# Mutations at the interface of an antibody Fv and a BppU domain protein

The target was a BppU N-terminal domain-containing protein from Rhodovirinae.

Target sequence: MADDVVYEFKRGDDFIIPMTLTNPENDGTPVDITGWTIESQVRYSKKLISDLTVTMVDASQGQFKIELAASQTATWPARKLKCDIQFDRPDEGRVSSQTFVIDVTEDQTYD

Starting Fv, numbered sequentially along each chain: VH: QVQLVQSGAEVKKPGASVKVSCKASGYDFTRFAIHWVRQAPGQGLEWMGYIGIRRGYTKYNEKFRGKATMTSDTSASTAYMELSSLRSDDTAVYYCARHRRFSMVFAYWGQGTTVTVSS VL: DIVMTQSPSTLSASVGDRVTITCKASQDIFKFFAWYQQKPGKAPKLLISDAYFLLSGVPSRFSGSGSGTEFTLTISSLQPDDFATYFCQQYYSAPLTFGQGTKLEIK

This is the structural model for those sequences.
Amino acid sequence: MADDVVYEFKRGDDFIIPMTLTNPENDGTPVDITGWTIESQVRYSKKLISDLTVTMVDASQGQFKIELAASQTATWPARKLKCDIQFDRPDEGRVSSQTFVIDVTEDQTYD
Amino acid sequence: QVQLVQSGAEVKKPGASVKVSCKASGYDFTRFAIHWVRQAPGQGLEWMGYIGIRRGYTKYNEKFRGKATMTSDTSASTAYMELSSLRSDDTAVYYCARHRRFSMVFAYWGQGTTVTVSS
Amino acid sequence: DIVMTQSPSTLSASVGDRVTITCKASQDIFKFFAWYQQKPGKAPKLLISDAYFLLSGVPSRFSGSGSGTEFTLTISSLQPDDFATYFCQQYYSAPLTFGQGTKLEIK
């Protein structure tokens, strides 16, 4: 509960979240993710809604972003969606996924 | 519910030292770093550094290296920050803070500890 | 160190006004950026993380925008509870740094 990550988001906006991967086993300090691959998907009740674009920002400091353009987020259901992030290390294989909630609300402005 | 509760106000003379405590509750204390932030009277916020709890790894803002020492006691779920060789310009409110799970942004703050250094 | 520069330093406004506070970073920090509100004698309160995500319980009249080096906080219709000091913060790289603050005063 207290450590759940929930992002409130109006659909139809650009979706961009800068992330820092920290290692909870090592006290929450940044992880060097140089050479890792990262995939991220948004789902509702296990149904795939969107594949998110993942862009490295500063891999040595665990920094990347997940994003999707407004034209695609405009189609998101106004529900609590689950976002999954998968990390694959080049020499050590897949790391356990991270999941958080996107609480999607209606956009008050159209076109 | 995440809470950070700090020790009470301190009045010290120049040259003394002070140790501020920050007791954490409502989460697994070992999974998040504790950061320290100071605010001199009428001034902005200055990040002092953090302590990673499980390994005791510290990272200091260079401005405070040698002035501040950050430690923790996992069994008491408490982080500490000690200031040495106090001068009048060390007078400030000192906050402990915890970041959110995926970013180094401070969602949780202690109430602050006022340290006053006067002759 | 990344320098965060806020403008204005002090802003006088009336209830109902639309106000905008800006913060500039000395280098590209992408969206690793937050806004805080602080009232006298209280700890800072996180309002907006990741440049524009509004924290739960923060009124919808607050909004953030920006990326890279320039960021804004907008209050669309100022309320009495909004008179406070506002700080920006970058969390792209250590040392983490804050802007010098913008004091929002009642006119």
């Amino acid at each position: 509960m207290a450590d759940d990550v929930v992002y409130e988001f109006k659909r139809g906006d650009d979706f961009i979240i800068p992330m820092t991967l920290t290692n909870p086993e090592n006290d929450g300090t940044p992880v060097d993710i140089t050479g890792w691959t990262i995939e991220s998907q948004v789902r509702y009740s296990k149904k795939l809604i969107s594949d998110l674009t993942v862009t490295m920002v500063d891999a040595s400091q665990g920094q990347f972003k997940i994003e999707l353009a407004a034209s695609q987020t405009a189609t998101w259901p106004a529900r609590k969606l689950k976002c999954d992030i998968q990390f694959d290390r080049p020499d050590e294989g897949r790391v356990s996924s991270q999941t958080f909630v996107i609480d999607v609300t209606e956009d008050q402005t159209y076109d | 519910q995440v809470q950070l509760v700090q020790s009470g106000a301190e009045v010290k003379k120049p040259g003394a030292s002070v140790k501020v405590s920050c007791k954490a509750s409502g989460y697994d204390f070992t999974r998040f770093a504790i950061h320290w932030v100071r605010q001199a009277p009428g001034q902005g916020l200055e990040w002092m550094g953090y302590i990673g709890i499980r390994r005791g790894y510290t990272k200091y803002n260079e401005k405070f290296r040698g002035k501040a020492t950050m430690t923790s006691d996992t069994s008491a779920s408490t982080a500490y920050m000690e200031l040495s060789s106090l001068r009048s310009d060390d007078t400030a409110v000192y906050y402990c803070a915890r970041h959110r799970r995926f970013s180094m942004v401070f969602a949780y703050w202690g109430q602050g500890t006022t340290v006053t250094v006067s002759s | 160190d990344i320098v965060m520069t806020q403008s204005p330093s002090t802003l006088s406004a009336s209830v109902g006004d639309r106000v905008t506070i800006t913060c500039k970073a000395s280098q590209d920090i992408f969206k690793f950026f937050a806004w805080y509100q602080q009232k006298p004698g209280k700890a800072p309160k996180l309002l907006i993380s990741d440049a524009y995500f509004l924290l739960s319980g923060v009124p919808s009249r607050f909004s953030g925008s920006g990326s890279g080096t320039e960021f804004t906080l907008t209050i669309s219709s100022l309320q009495p509870d909004d008179f406070a000091t506002y700080f920006c913060q970058q969390y792209y790289s250590a040392p983490l740094t804050f802007g010098q603050g913008t004091k929002l005063e009642i006119k």

All structures and changes in binding were computed, not measured.

## The VH loops CDR-H1 and CDR-H2

The VH F32K and VH Y57H mutant was predicted to keep about the same affinity as the starting design, which remained the baseline. Neither Fv could be placed on the target with confidence, so no contacts were available to interpret the replacement of these aromatic residues.

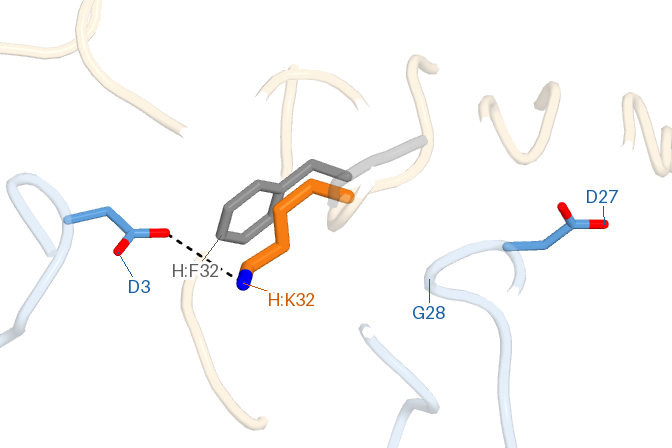
VH F32K is shown with target Asp3, Asp27 and Gly28, the old side chain in gray, the new one in orange and target residues in blue. Each close-up shows one of several predicted models, with close polar atoms joined by dashes; a bond that most other predictions lack is treated as absent in the text.

Computationally, the mutant carrying VH R31D bound more favorably than the baseline and replaced it. The Fv now adopted a well-defined binding mode, with VH Asp31 resting against target Pro24. A shorter side chain, or the removal of a positive charge near target Glu25 and Pro24, may have suited this loop, although the contact alone did not establish why.

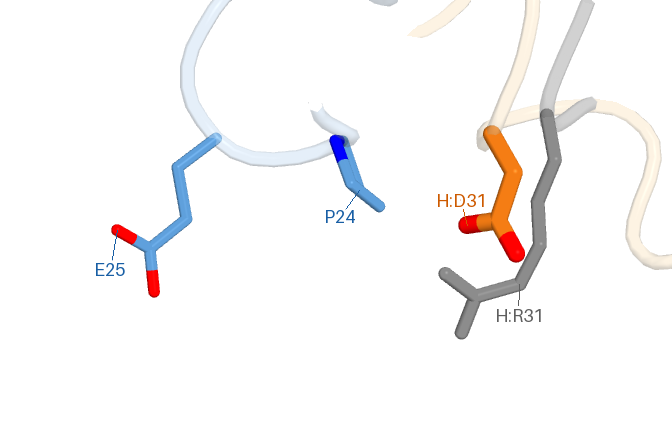
VH R31D is shown with target Pro24 and Glu25.

## CDR-H3 and the surrounding loops

With VH F102S, predicted affinity fell sharply. In the baseline, VH Phe102 lay against target Met19, Leu21 and Ser97 and shared a main-chain hydrogen bond with target Thr20. The mutant had no reliable placement. Since serine could offer the same backbone bond, the loss probably reflected the missing hydrophobic bulk.

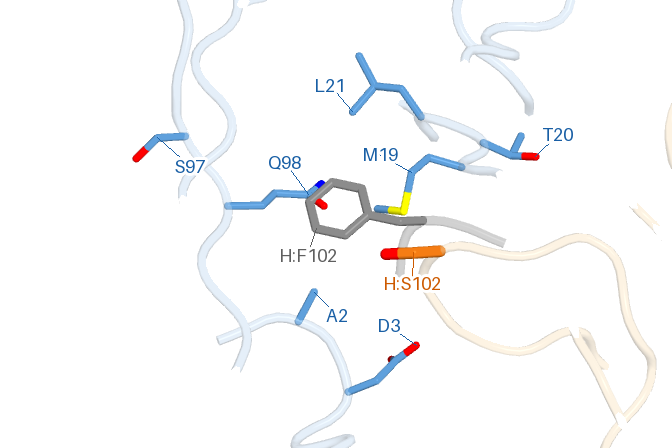
VH F102S is shown with target Met19, Thr20, Leu21, Ser97 and Gln98.

The VH I53T and VH R101M mutant lost predicted affinity. The backbone of VH Ile53 had hydrogen-bonded to target Asp27, while VH Arg101 had both packed against and hydrogen-bonded to target Gln98. Methionine could not reproduce that polar interaction, but the mutant's orientation was uncertain and the effects of the two mutations could not be separated.

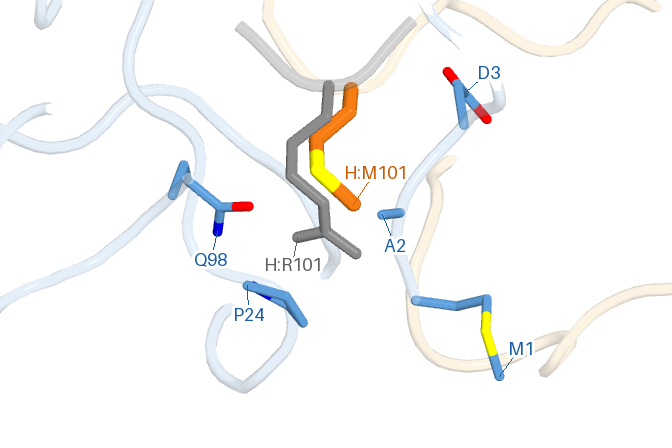
VH R101M is shown with target Met1, Ala2, Asp3, Pro24 and Gln98.

In the calculations, the mutant carrying VH R101E and VL F53R bound far less favorably than the baseline. The first mutation reversed the charge facing target Gln98. The second put a charged side chain where VL Phe53 had nestled against target Tyr7, Phe15 and Ile17, a largely nonpolar surface. Either could have accounted for the loss of a defined binding mode.

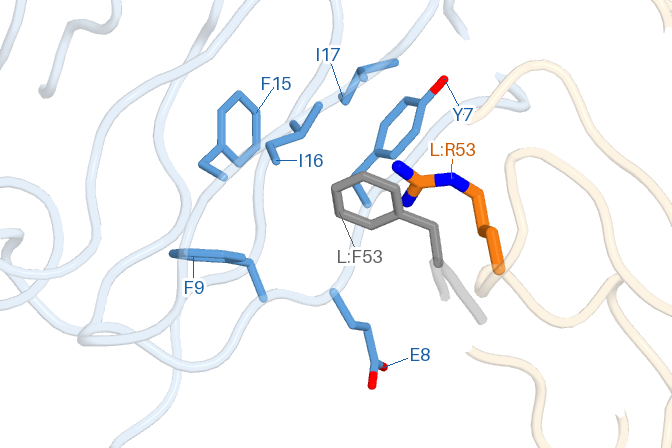
VL F53R is shown with target Tyr7, Phe9, Phe15 and Ile17.

When VH Y57K and VH F102L were introduced together, predicted affinity rose substantially, and both entered the baseline. VH Leu102 preserved the packing against target Met19 and Leu21 and the main-chain bond to Thr20, while exchanging target Ser97 for Gln98. VH Lys57 kept its predecessor's backbone bond to target Asp27 and also leaned against that residue. Leucine may have fitted better, and lysine may have complemented the acidic loop, but neither was tested alone.

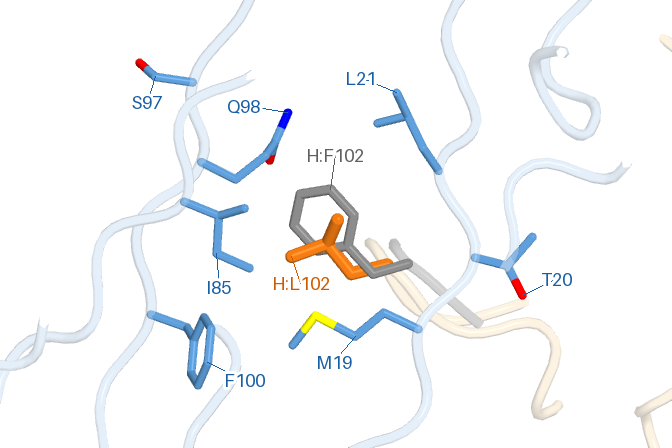
VH F102L is shown with target Met19, Thr20, Leu21, Ser97, Gln98 and Phe100.

## CDR-L3 and target Gln63

The VL Y92K mutant gained considerably in predicted affinity and became the baseline. VL Tyr92 had packed against target Gln63 and bonded to it through the backbone. Lysine retained that bond and replaced the packing with a side-chain hydrogen bond, suggesting that a flexible donor suited the glutamine amide better than a ring did.

Elsewhere, VH Arg101 reached target Val5, VH Leu102 reached target Phe100, and VL Phe30 traded target Val57 for Ile16. VH Arg54 and VL Tyr52 lost hydrogen bonds to the target backbone, so the effect was not purely local.

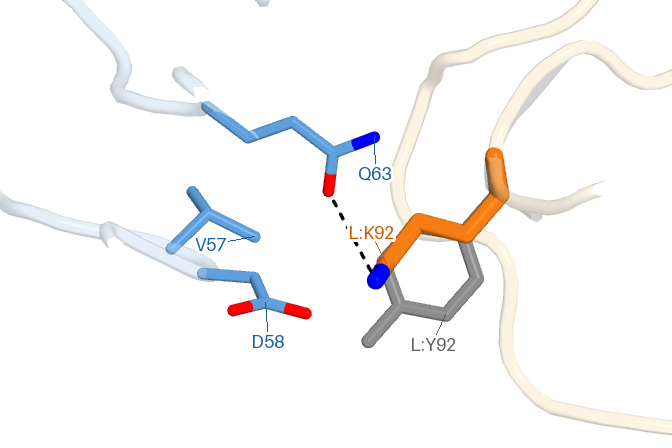
VL Y92K is shown with target Val57, Asp58 and Gln63.

## The target's Asp27 loop and N-terminal strand

Computationally, the mutant carrying VH A33K and VL S56N bound much less favorably than the baseline. VH Ala33 had only grazed target Asp27, Gly28 and Thr29. Lysine pressed against the first two and bonded to the Gly28 backbone, while VL Asn56 made closer contact with target Glu8 than serine had.

However, VH Asp31 parted from target Pro24, VH Tyr50 from target Thr29, and VH Ile53 lost its bond to target Asp27. The long lysine may have made its own contacts at the expense of its neighbors, though a contribution from VL Asn56 could not be excluded.

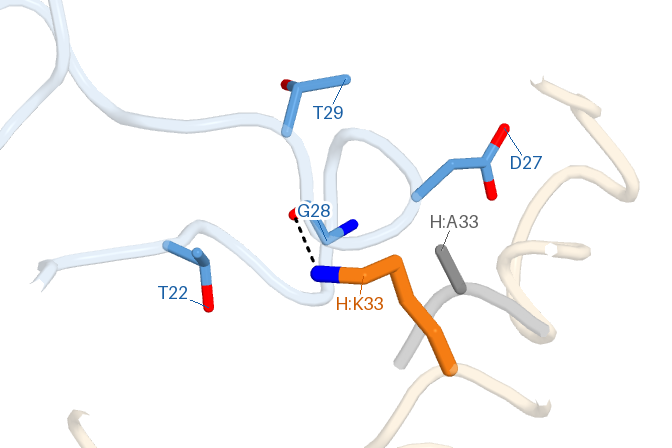
VH A33K is shown with target Thr22, Asp27, Gly28 and Thr29.

With VH R100K and VL S56G, modelled affinity fell. VH Arg100 had lain along target Val5 and Tyr7 and hydrogen-bonded to the latter, whereas lysine scarcely reached Tyr7. VL Gly56 gave up a marginal contact with target Glu8. Because charge was conserved, the reach and flat guanidinium group of arginine may have mattered, as may the flexibility added by glycine.

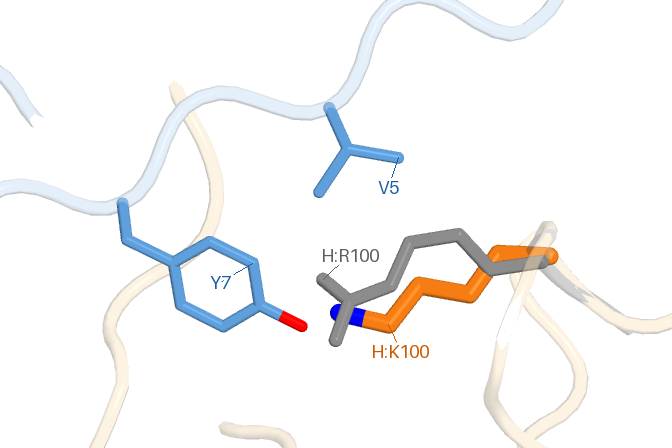
VH R100K is shown with target Val5 and Tyr7.

## The aromatic residues of CDR-L1 and CDR-L2

The VH K57R and VL F32Q mutant lost a great deal of predicted affinity. VH Arg57 kept the backbone bond to target Asp27 and added packing there. VL Gln32 still touched target Pro18, but hydrogen-bonded to target Gln63 where phenylalanine had packed. Among other rearrangements, VH Leu102 exchanged target Phe100 for Leu21, and VL Tyr52 left target Phe9. The new bond may have been poor compensation for an aromatic surface, although neither mutation was isolated.

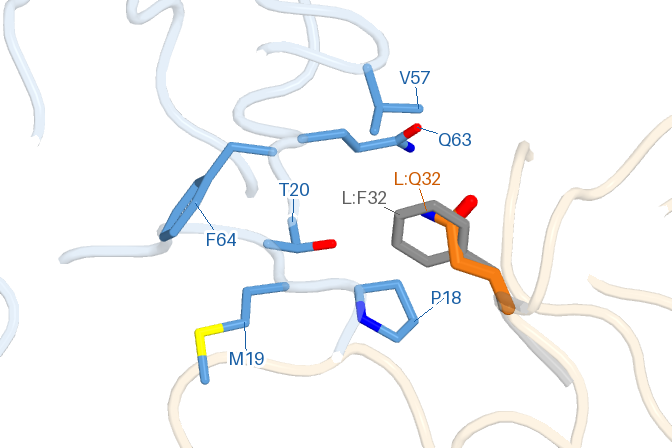
VL F32Q is shown with target Pro18, Met19, Val57 and Gln63.

As modelled, the mutant carrying VH T30R and VL F53P bound far less favorably than the baseline. VH position 30 merely brushed target Pro24 with either side chain. By contrast, VL Pro53 abandoned the contacts that phenylalanine had made with target Tyr7, Phe9, Phe15 and Ile17, making it the likelier cause. Hydrogen bonds from VH Arg100 to target Tyr7 and from VH Arg101 to target Gln98 also disappeared.

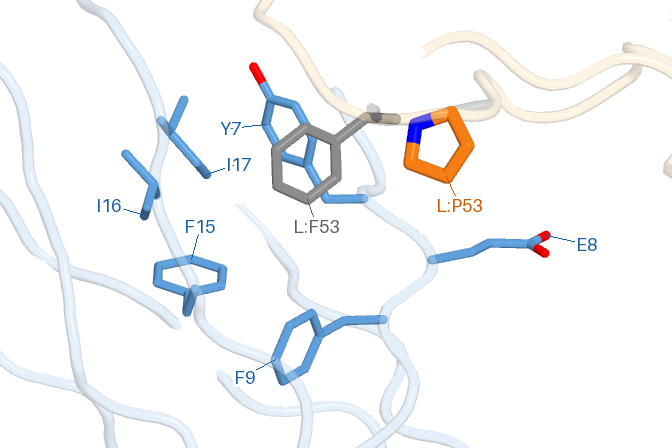
VL F53P is shown with target Tyr7, Phe9, Phe15 and Ile17.

When the Fv was modified by VH R98A and VL F32L, its predicted affinity dropped steeply. Alanine removed the salt bridge between VH Arg98 and target Asp3, while VL Leu32 maintained packing against target Pro18 and Gln63. The Fv shifted, with VH Arg100 pairing with target Asp4 and VH Arg101 bonding to target Thr22 in place of their earlier hydrogen bonds. The salt bridge may therefore have held CDR-H3 in register, though the smaller VL side chain could also have contributed.

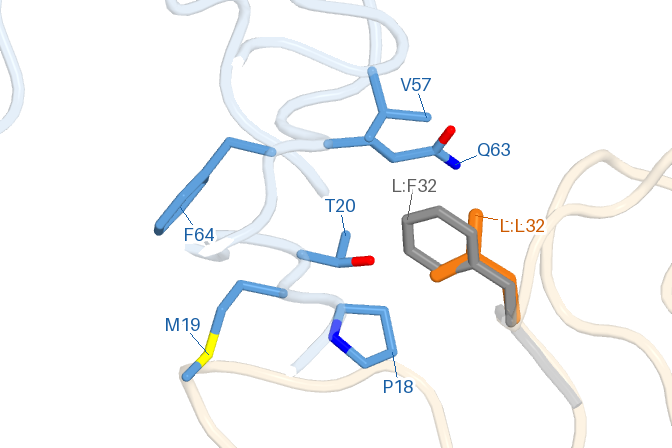
VL F32L is shown with target Pro18, Met19, Val57 and Gln63.

## The VH contacts along target Pro24 to Thr29

The VH G52K and VH R98Y mutant suffered a large loss of predicted affinity. VH Gly52 had sat just within reach of target Asp27, where a lysine might have crowded the loop. Tyrosine, being uncharged, could not replace the salt bridge from VH Arg98 to target Asp3. Both explanations remained tentative because no dependable complex emerged.

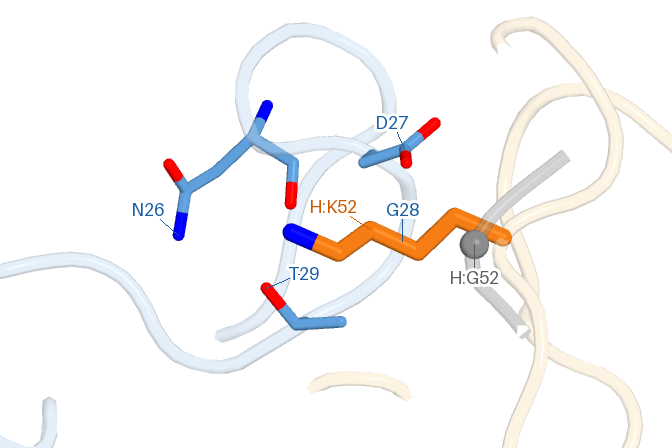
VH G52K, laid onto the baseline's pose, is shown with target Asn26, Asp27, Gly28 and Thr29.

Computationally, the mutant carrying VH D31N and VL S56T bound comparably to the baseline, which was retained. VH Asn31 met target Pro24 as aspartate had, and VL Thr56 only skimmed target Val6 and Glu8. This suggested that the earlier benefit at VH position 31 came from replacing arginine with a compact residue and did not require a negative charge.

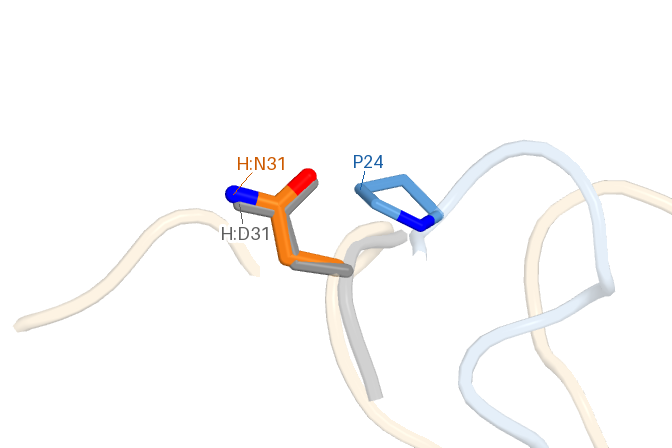
VH D31N is shown with target Pro24.

## CDR-L1 and the target's Ile16 strand

With VL K31W, predicted affinity fell markedly. Tryptophan preserved the lysine's contacts with target Ile16 and Pro18 and extended to target Lys65. The adjacent VL Phe30, however, lost those same partners and touched target Val57 instead. The bulky indole appeared to have displaced a neighbor that already covered this surface well.

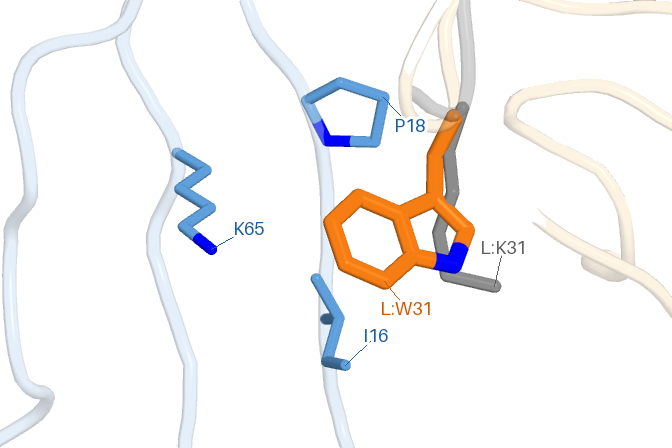
VL K31W is shown with target Ile16, Pro18 and Lys65.

## The interface as a whole

The best design carried VH R31D, VH Y57K, VH F102L and VL Y92K. It had a confidently modelled interface and was predicted to bind far better than the starting Fv.

Final sequence: VH: QVQLVQSGAEVKKPGASVKVSCKASGYDFTDFAIHWVRQAPGQGLEWMGYIGIRRGKTKYNEKFRGKATMTSDTSASTAYMELSSLRSDDTAVYYCARHRRLSMVFAYWGQGTTVTVSS VL: DIVMTQSPSTLSASVGDRVTITCKASQDIFKFFAWYQQKPGKAPKLLISDAYFLLSGVPSRFSGSGSGTEFTLTISSLQPDDFATYFCQQYKSAPLTFGQGTKLEIK

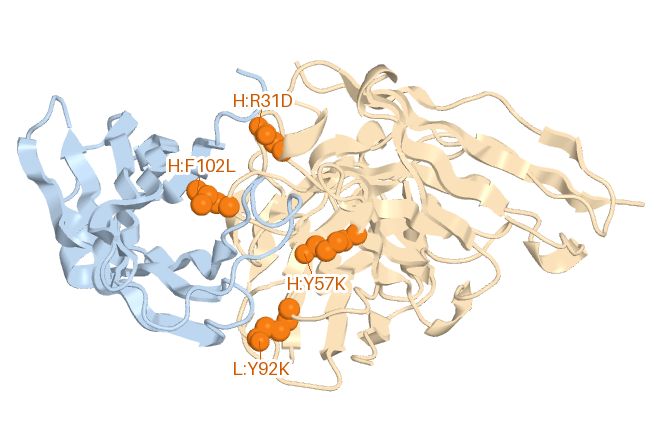
The final complex is shown with the target in pale blue, the binder in pale orange and the side chains that differ from the start as orange spheres.

The predictions favored a CDR-H3 combining hydrophobic packing with long, basic side chains. VH position 102 called for a sizeable nonpolar residue, leucine in the best design, against target Met19 and Phe100. VH Arg98, Arg100 and Arg101 engaged target Asp3, Tyr7 and Gln98, respectively, and every mutant replacing one fared worse, although each carried a second mutation. CDR-H2, including VH Lys57, held target Asp27 mainly through its backbone, while a compact aspartate or asparagine at VH position 31 suited target Pro24.

In VL, the predictions favored lysine at position 92 as a hydrogen-bond donor to target Gln63. On the evidence of paired mutations, they also favored keeping VL Phe53 on the target's Tyr7, Phe9, Phe15 and Ile17 patch and VL Phe32 against target Pro18. They argued against stripping hydrophobic side chains from these surfaces, against tryptophan at VL position 31 and, less directly, against lysine in place of the small VH Ala33 and Gly52. Added contacts were of little predicted use when they displaced those of neighboring residues.